The surface this nanobody covers is a mostly helical face of a TPR repeat-containing protein from Bacillus. It runs from aromatic and acidic side chains in the earlier helices, across a fairly polar middle, to a hydrophobic patch near the C-terminus. All structures and binding effects described here are model predictions, and experiments might show something different.

Target sequence: MFEQNEYEEAMELFQQAVHESRGVQSLNNLAWMYFYEEENDGKALELIKEAVKLNPSSYFPYNILGEIYMKQEKWEEAKDALQKSISIQPSDEAYHNVAVAHYNLGELEKASEFFLRVAGIQTL

Starting nanobody: QVQLVESGGGSVQAGGSLRLSCAASGQDLSEYVVGWFRQAPGKEREGVAALVPALGMTYYADSVKGRFTVSLDNAKNTVYLQMNSLKPEDTALYYCAAVEMRPGVGRGRSIYRYWGQGTQVTVSA

Numbering is sequential along each chain and follows no antibody scheme. At the start, the binder's CDR2 lies over target Y103, L108, S112, F115 and L116, while its long CDR3 reaches across target H96 to W32 and Y36. Each mutant is made from the running best and compared with it.

P103L, in the binder's CDR3, comes out ahead in the prediction. The proline rests against target E67 and M70, whereas the leucine only grazes M70, H96 and V100, so its own contacts hardly explain the gain. Removing the ring may let the loop settle differently, and the pose does shift. Binder E31 gains a hydrogen bond to target Y103 and binder M57 reaches target F115 and L116, although binder V33 and V52 loosen from F115. This mutant becomes the running best.

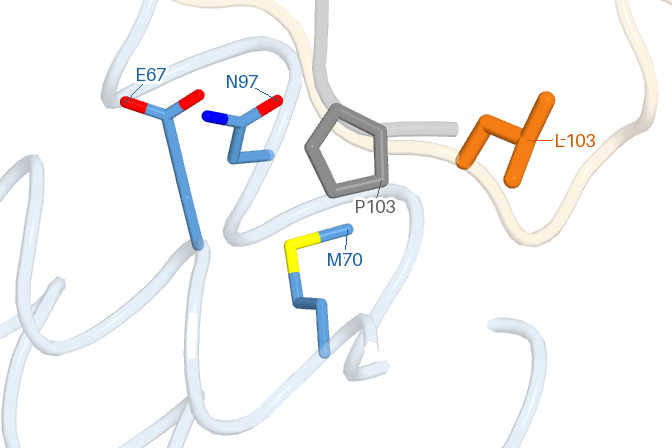
P103L beside target E67, M70 and N97, with the old side chain in gray, the new one in orange and target residues in blue. Only one of the repeated predictions is pictured each time, with dashes for its possible hydrogen bonds; the discussion ignores those that don't recur across predictions.

With G104Q and S110R, both in CDR3, the nanobody is predicted to bind more weakly. Like the glycine, the glutamine only brushes the target around M70, and neither residue at 110 has a steady partner. The pose moves, and the binder loses hydrogen bonds to target N104 and the backbone of F115. Added bulk may displace the loop, but either mutation could be responsible.

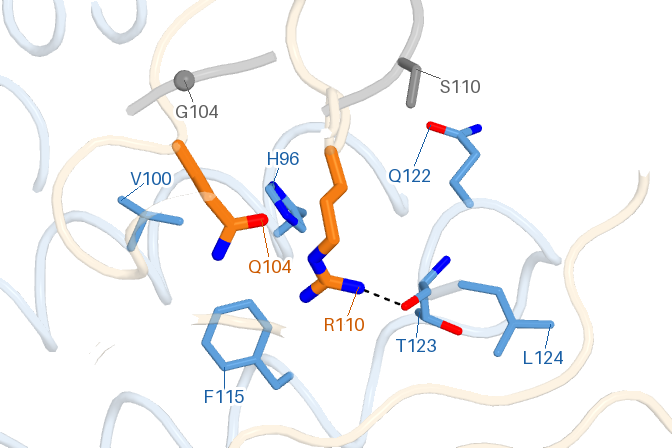
G104Q and S110R, with the old binder laid onto the new pose, near target H96, V100, F115 and L124.

Pairing L55E in CDR2 with L103W in CDR3 makes binding far less likely, by the model, which finds no reliable placement for the mutant. Binder L55 sits among target L108, A111 and F115, where a carboxylate would probably pay heavily for shedding water. Tryptophan may also crowd the loop, and the two effects cannot be separated.

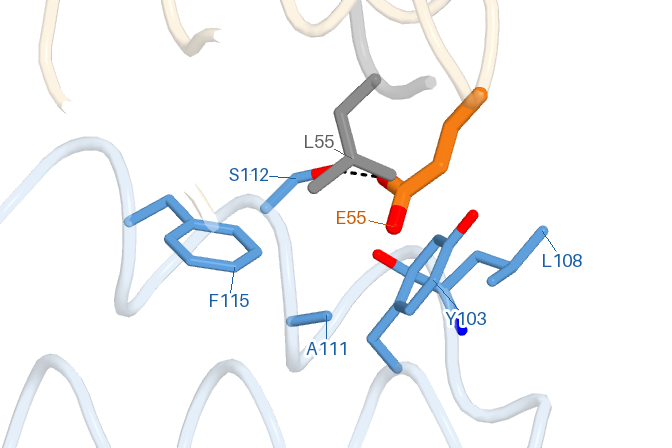
L55E among target Y103, L108, A111, S112 and F115.

R109I, further along CDR3, is predicted to be very harmful. The arginine lies against target W32 and Y36 and forms a salt bridge with E37, a good use of a long chain with a charged tip. Isoleucine has neither the reach nor the charge, which may be why no convincing complex emerges.

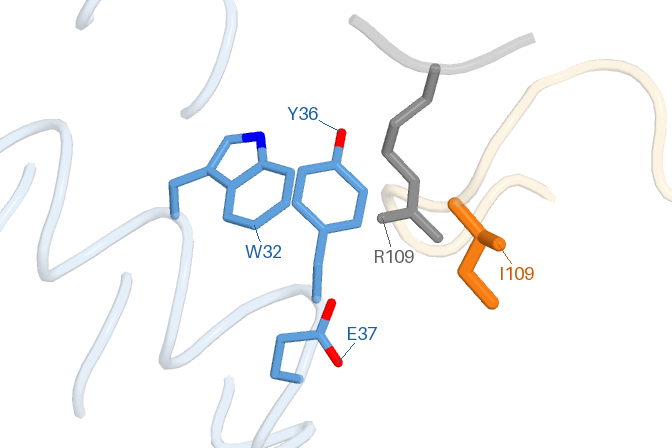
R109I laid onto the earlier pose, beside target W32, Y36 and E37.

The CDR3 mutant I111L comes out far behind in the prediction. The isoleucine leans on the target's terminal L124, and with leucine the binder cannot be placed with confidence. Size and hydrophobicity are unchanged, so branching may matter, but that contact alone does not explain so large a drop.

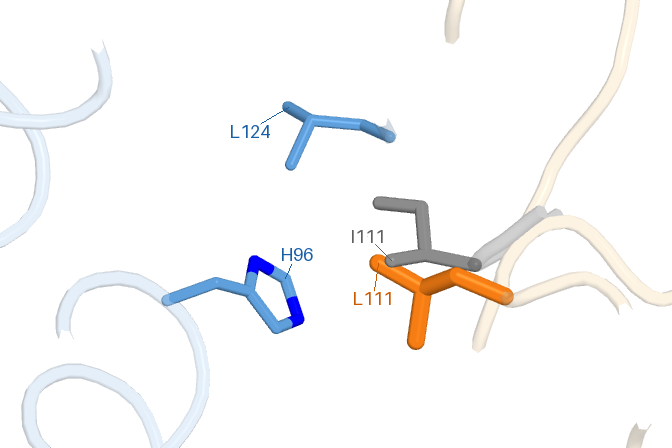
I111L laid onto the earlier pose, with target H96 and L124.

At the same position, I111N is predicted to bind more weakly. Asparagine gives up target L124 and finds no lasting replacement. The binder shifts, bringing its framework F37 onto target G120 and I121 while its E31 and A54 leave target Y103. Since this polar residue costs less than leucine does, hydrophobicity alone cannot account for the preference for isoleucine.

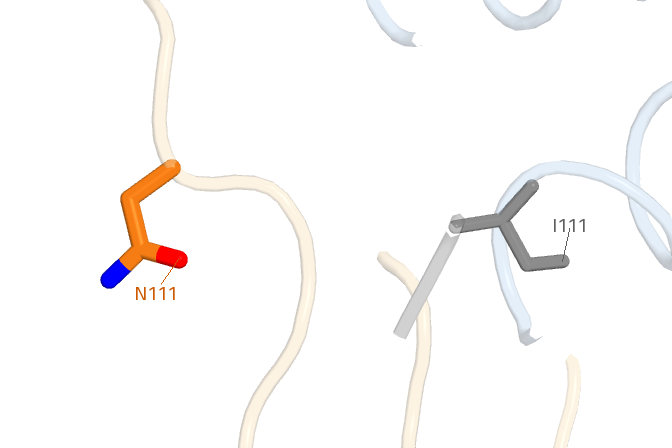
I111N, with the old binder laid onto the new pose and no target residue close enough to draw.

G106A adds a methyl group in the middle of CDR3 and leaves the nanobody far less likely to bind, by the model. The glycine's backbone hydrogen-bonds to target Y36 and E67, and the mutant has no well-defined pose. In this version of the binder, a side chain may disturb that close approach.

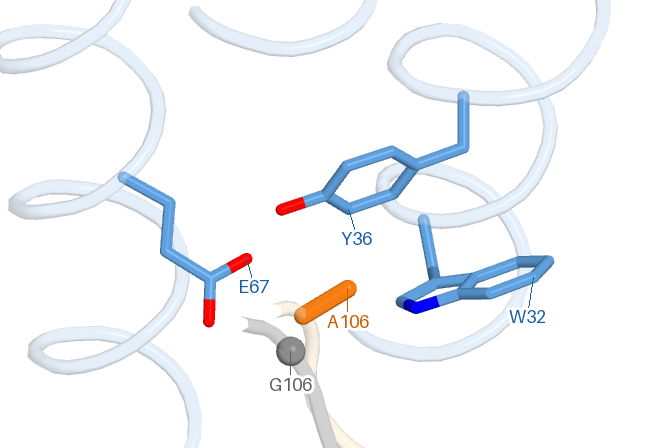
G106A with target W32, Y36 and E67.

Two residues earlier, G104A is predicted to be harmless, though no better. Alanine settles against target M70, which the glycine only skims, and binder V33 regains target F115. Against that, the binder loses hydrogen bonds to target Y36, N104 and the F115 backbone. The changes plausibly cancel, and the glycine stays.

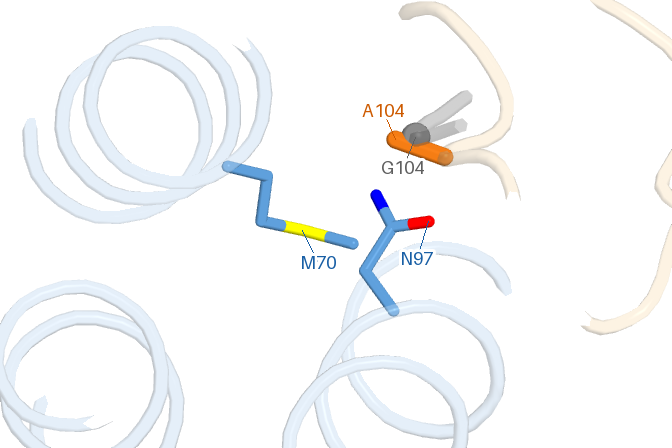
G104A next to target M70 and N97.

The double CDR3 mutant L103V and Y112F comes out about level in the prediction. Valine makes the same glancing contacts as leucine with target M70, H96 and V100, and phenylalanine meets target L124 as tyrosine does. Binder G106 loses its hydrogen bond to target Y36 at no evident net cost. Both replacements seem to preserve what the side chains do in this pose, and neither is carried forward.

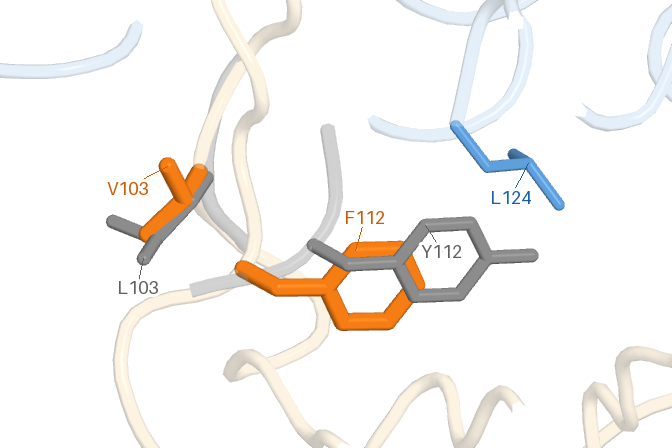
L103V and Y112F, shown with target L124.

Shortening a CDR3 side chain with R109S is predicted to weaken binding. Serine has no stable contact, so the packing against target W32 and Y36 and the salt bridge to E37 are gone, and binder I111 also leaves target L124. The penalty is smaller than with isoleucine, but both results suggest that this aromatic and acidic corner suits arginine.

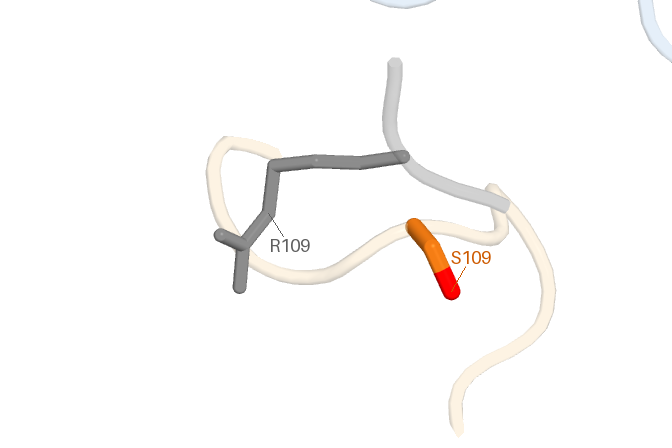
R109S, with the old binder laid onto the new pose and no target residue within drawing distance.

R107P, also in CDR3, leaves the nanobody about as likely to bind, by the model. Proline keeps the arginine's contact with target F60 and adds Y36, so the charge appears dispensable here. The binder picks up contacts at target F115, A119 and I121, but its G106 loses the bond to target Y36 and its I111 leaves target L124. The running best is unchanged.

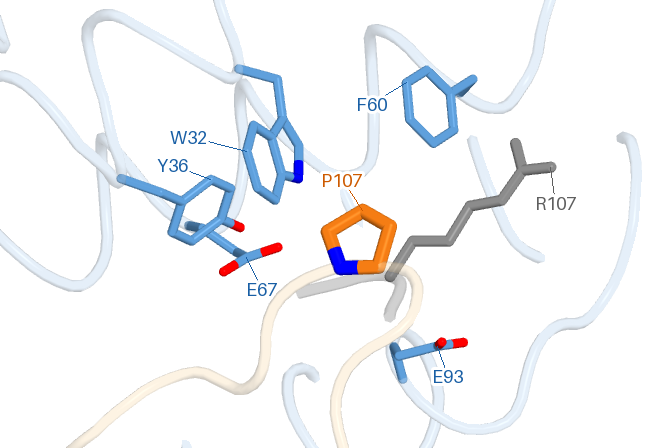
R107P among target W32, Y36, F60, E67 and E93.

Placing an aromatic ring in CDR3 with G106F is predicted to be very harmful. The model cannot settle on a bound arrangement, as with alanine at this position. A phenyl group is presumably hard to fit where the binder's backbone comes within hydrogen-bonding distance of target Y36 and E67.

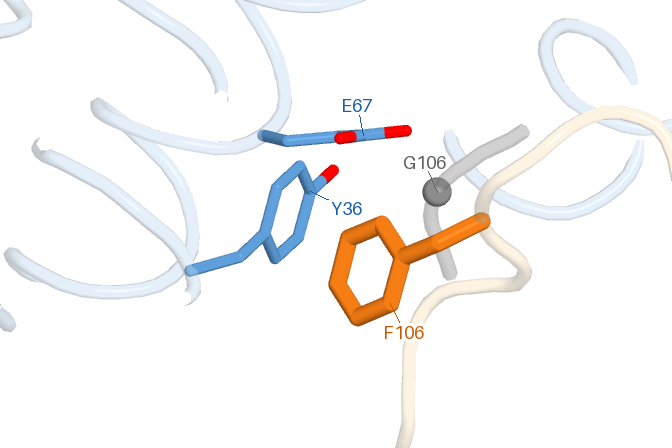
G106F beside target Y36 and E67.

Together, M101Y and G104H in CDR3 come out far behind in the prediction. Binder M101 lays its flexible side chain against target Y103 and F115 while its backbone bonds to target N104, and binder G104 passes lightly by target E67, M70 and N97. A rigid ring might crowd either site, but with two mutations and no trustworthy pose, the cause stays open.

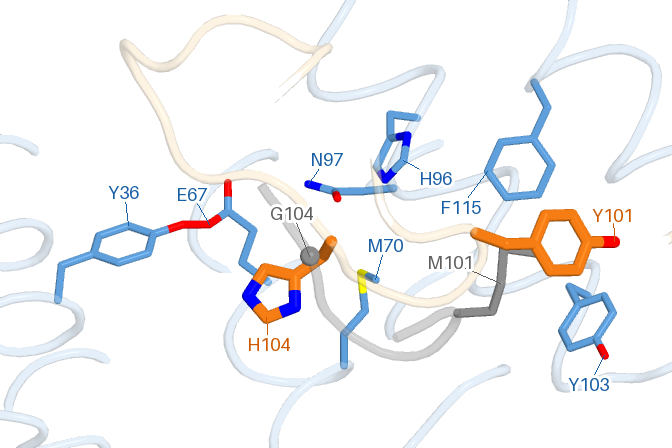
M101Y and G104H, with target residues including E67, M70, N97, Y103 and F115.

Combining E31N in CDR1 with R102P in CDR3 gives much weaker predicted binding. Binder E31 hydrogen-bonds to target Y103, while binder R102 has only faint contacts around target E73, W75 and V100. The mutant's position on the target is uncertain. Proline may distort the loop, though the change at E31 could also contribute.

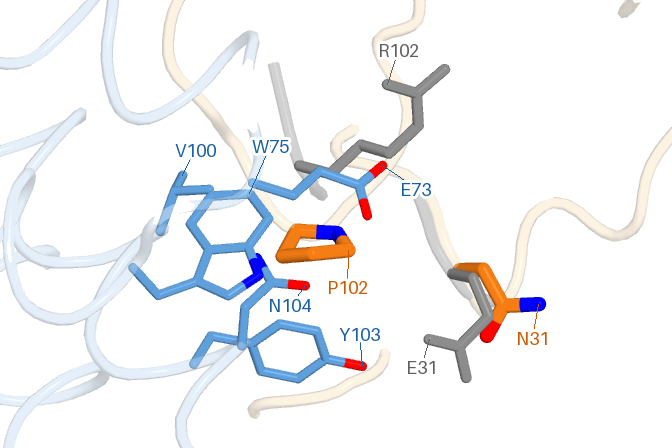
R102P and E31N laid onto the earlier pose, near target E73, W75, V100, Y103 and N104.

V105G removes a CDR3 side chain, and the model makes this mutant far less likely to bind. The backbone hydrogen bond to target N97 survives, but the valine's packing against target E93 and H96 is lost. Binder G106, R107 and R109 also let go of target E67, F60 and W32, respectively. The valine therefore seems to seat this whole stretch of loop, and new contacts at target F115 and A119 do not compensate.

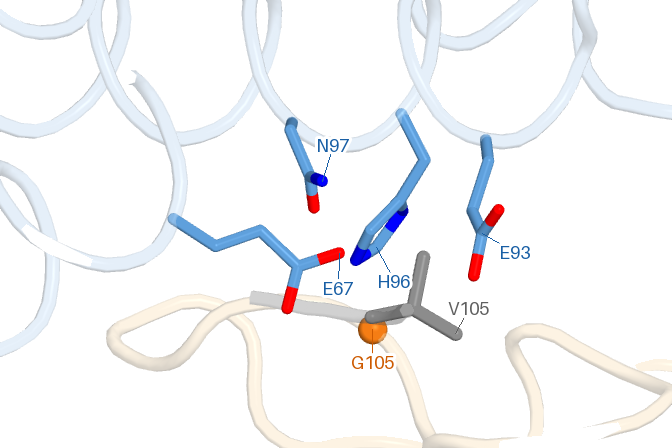
V105G with target E67, E93, H96 and N97.

With V52I in CDR2 and V99H at the base of CDR3, the nanobody is predicted to bind much more tightly. The longer isoleucine presses against target F115, which valine scarcely reaches. Binder V99 has no steady partner, whereas histidine rests on target L124 and hydrogen-bonds to its backbone. Binder Y112 moves from L124 to target Q122 and the I121 backbone, while binder E31 and I111 lose target Y103 and L124, respectively. Both mutations plausibly fill unused space, but neither is tested alone. They join P103L in the running best.

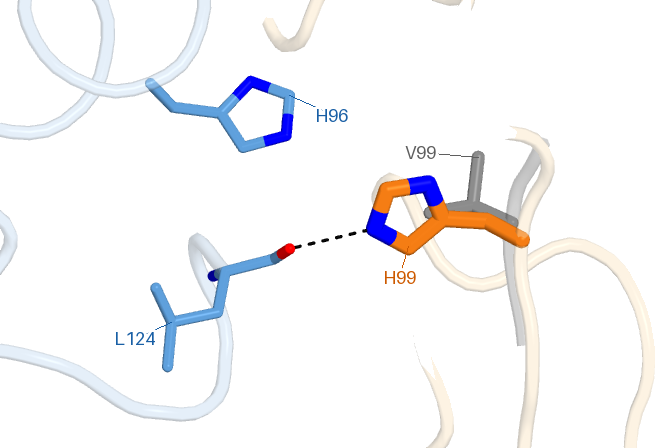
V99H beside target H96 and L124.

On this new background, G106A is predicted to be harmless, with no real gain. Alanine trades the glycine's backbone bonds to target Y36 and E67 for packing against Y36. Binder R107 leaves target F60, and binder Y112 regains target L124. The same mutation is very harmful in the earlier prediction, so perhaps the added contacts at the target's C-terminus let the loop adjust without unseating the binder. The glycine is kept.

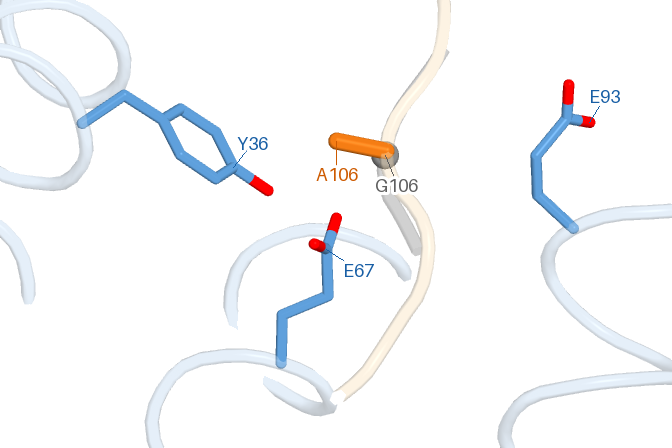
G106A with target Y36, E67 and E93.

The CDR3 pair R102L and V105T comes out far behind in the prediction. In the running best, binder R102 now forms a salt bridge with target E73, which leucine exchanges for contact with target Y103. Threonine keeps the valine's hold on target H96 and N97 but loses E93. The pose shifts, drawing binder L55 off target L108 and A111. The lost charge, the new hydroxyl or both could be the cause.

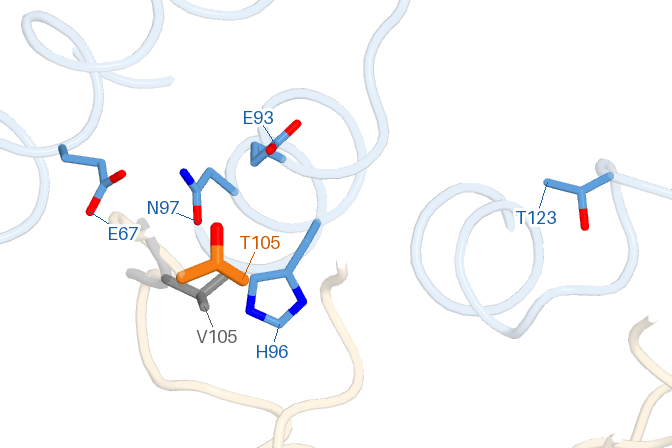
V105T among target E67, E93, H96, N97 and T123.

The best design overall carries P103L, V52I and V99H. It comes out far ahead of the starting nanobody in the prediction, and the model is moderately confident of its interface.

Final nanobody: QVQLVESGGGSVQAGGSLRLSCAASGQDLSEYVVGWFRQAPGKEREGVAALIPALGMTYYADSVKGRFTVSLDNAKNTVYLQMNSLKPEDTALYYCAAHEMRLGVGRGRSIYRYWGQGTQVTVSA

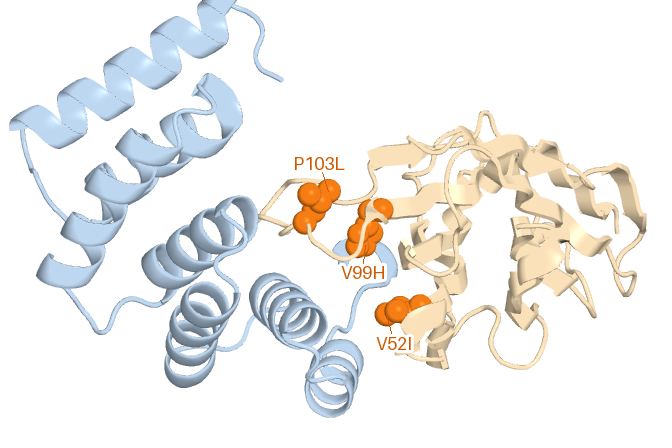
The whole final complex, with the target in pale blue, the binder in pale orange and the side chains that differ from the start as orange spheres.

Against this target, the predictions favor a binder that holds both ends of the helical face. The target patch around L108, A111, F115 and L116 takes hydrophobic side chains, supplied by binder I52, L55, M57 and M101. The target's tail offers backbone hydrogen bonds to polar rings, here binder H99 and Y112, with the benefit of H99 seen only alongside I52. Across the middle, the model prefers leucine to proline at binder position 103, and a valine at 105 against target E93 and H96. At the far end it favors binder R109 beside target Y36 and E37. Binder R102 pairs similarly with target E73, though its role is never isolated.

The predictions argue against stripping the side chain from binder position 105, replacing R109 or I111, or putting bulk at 106. On the weaker evidence of double mutants, they also discourage a charge at 55, the loss of R102, and larger residues at 101, 103 or 104. Alanine at 104 and proline at 107 are tolerated without predicted benefit, and alanine at 106 is tolerated only once I52 and H99 are in place.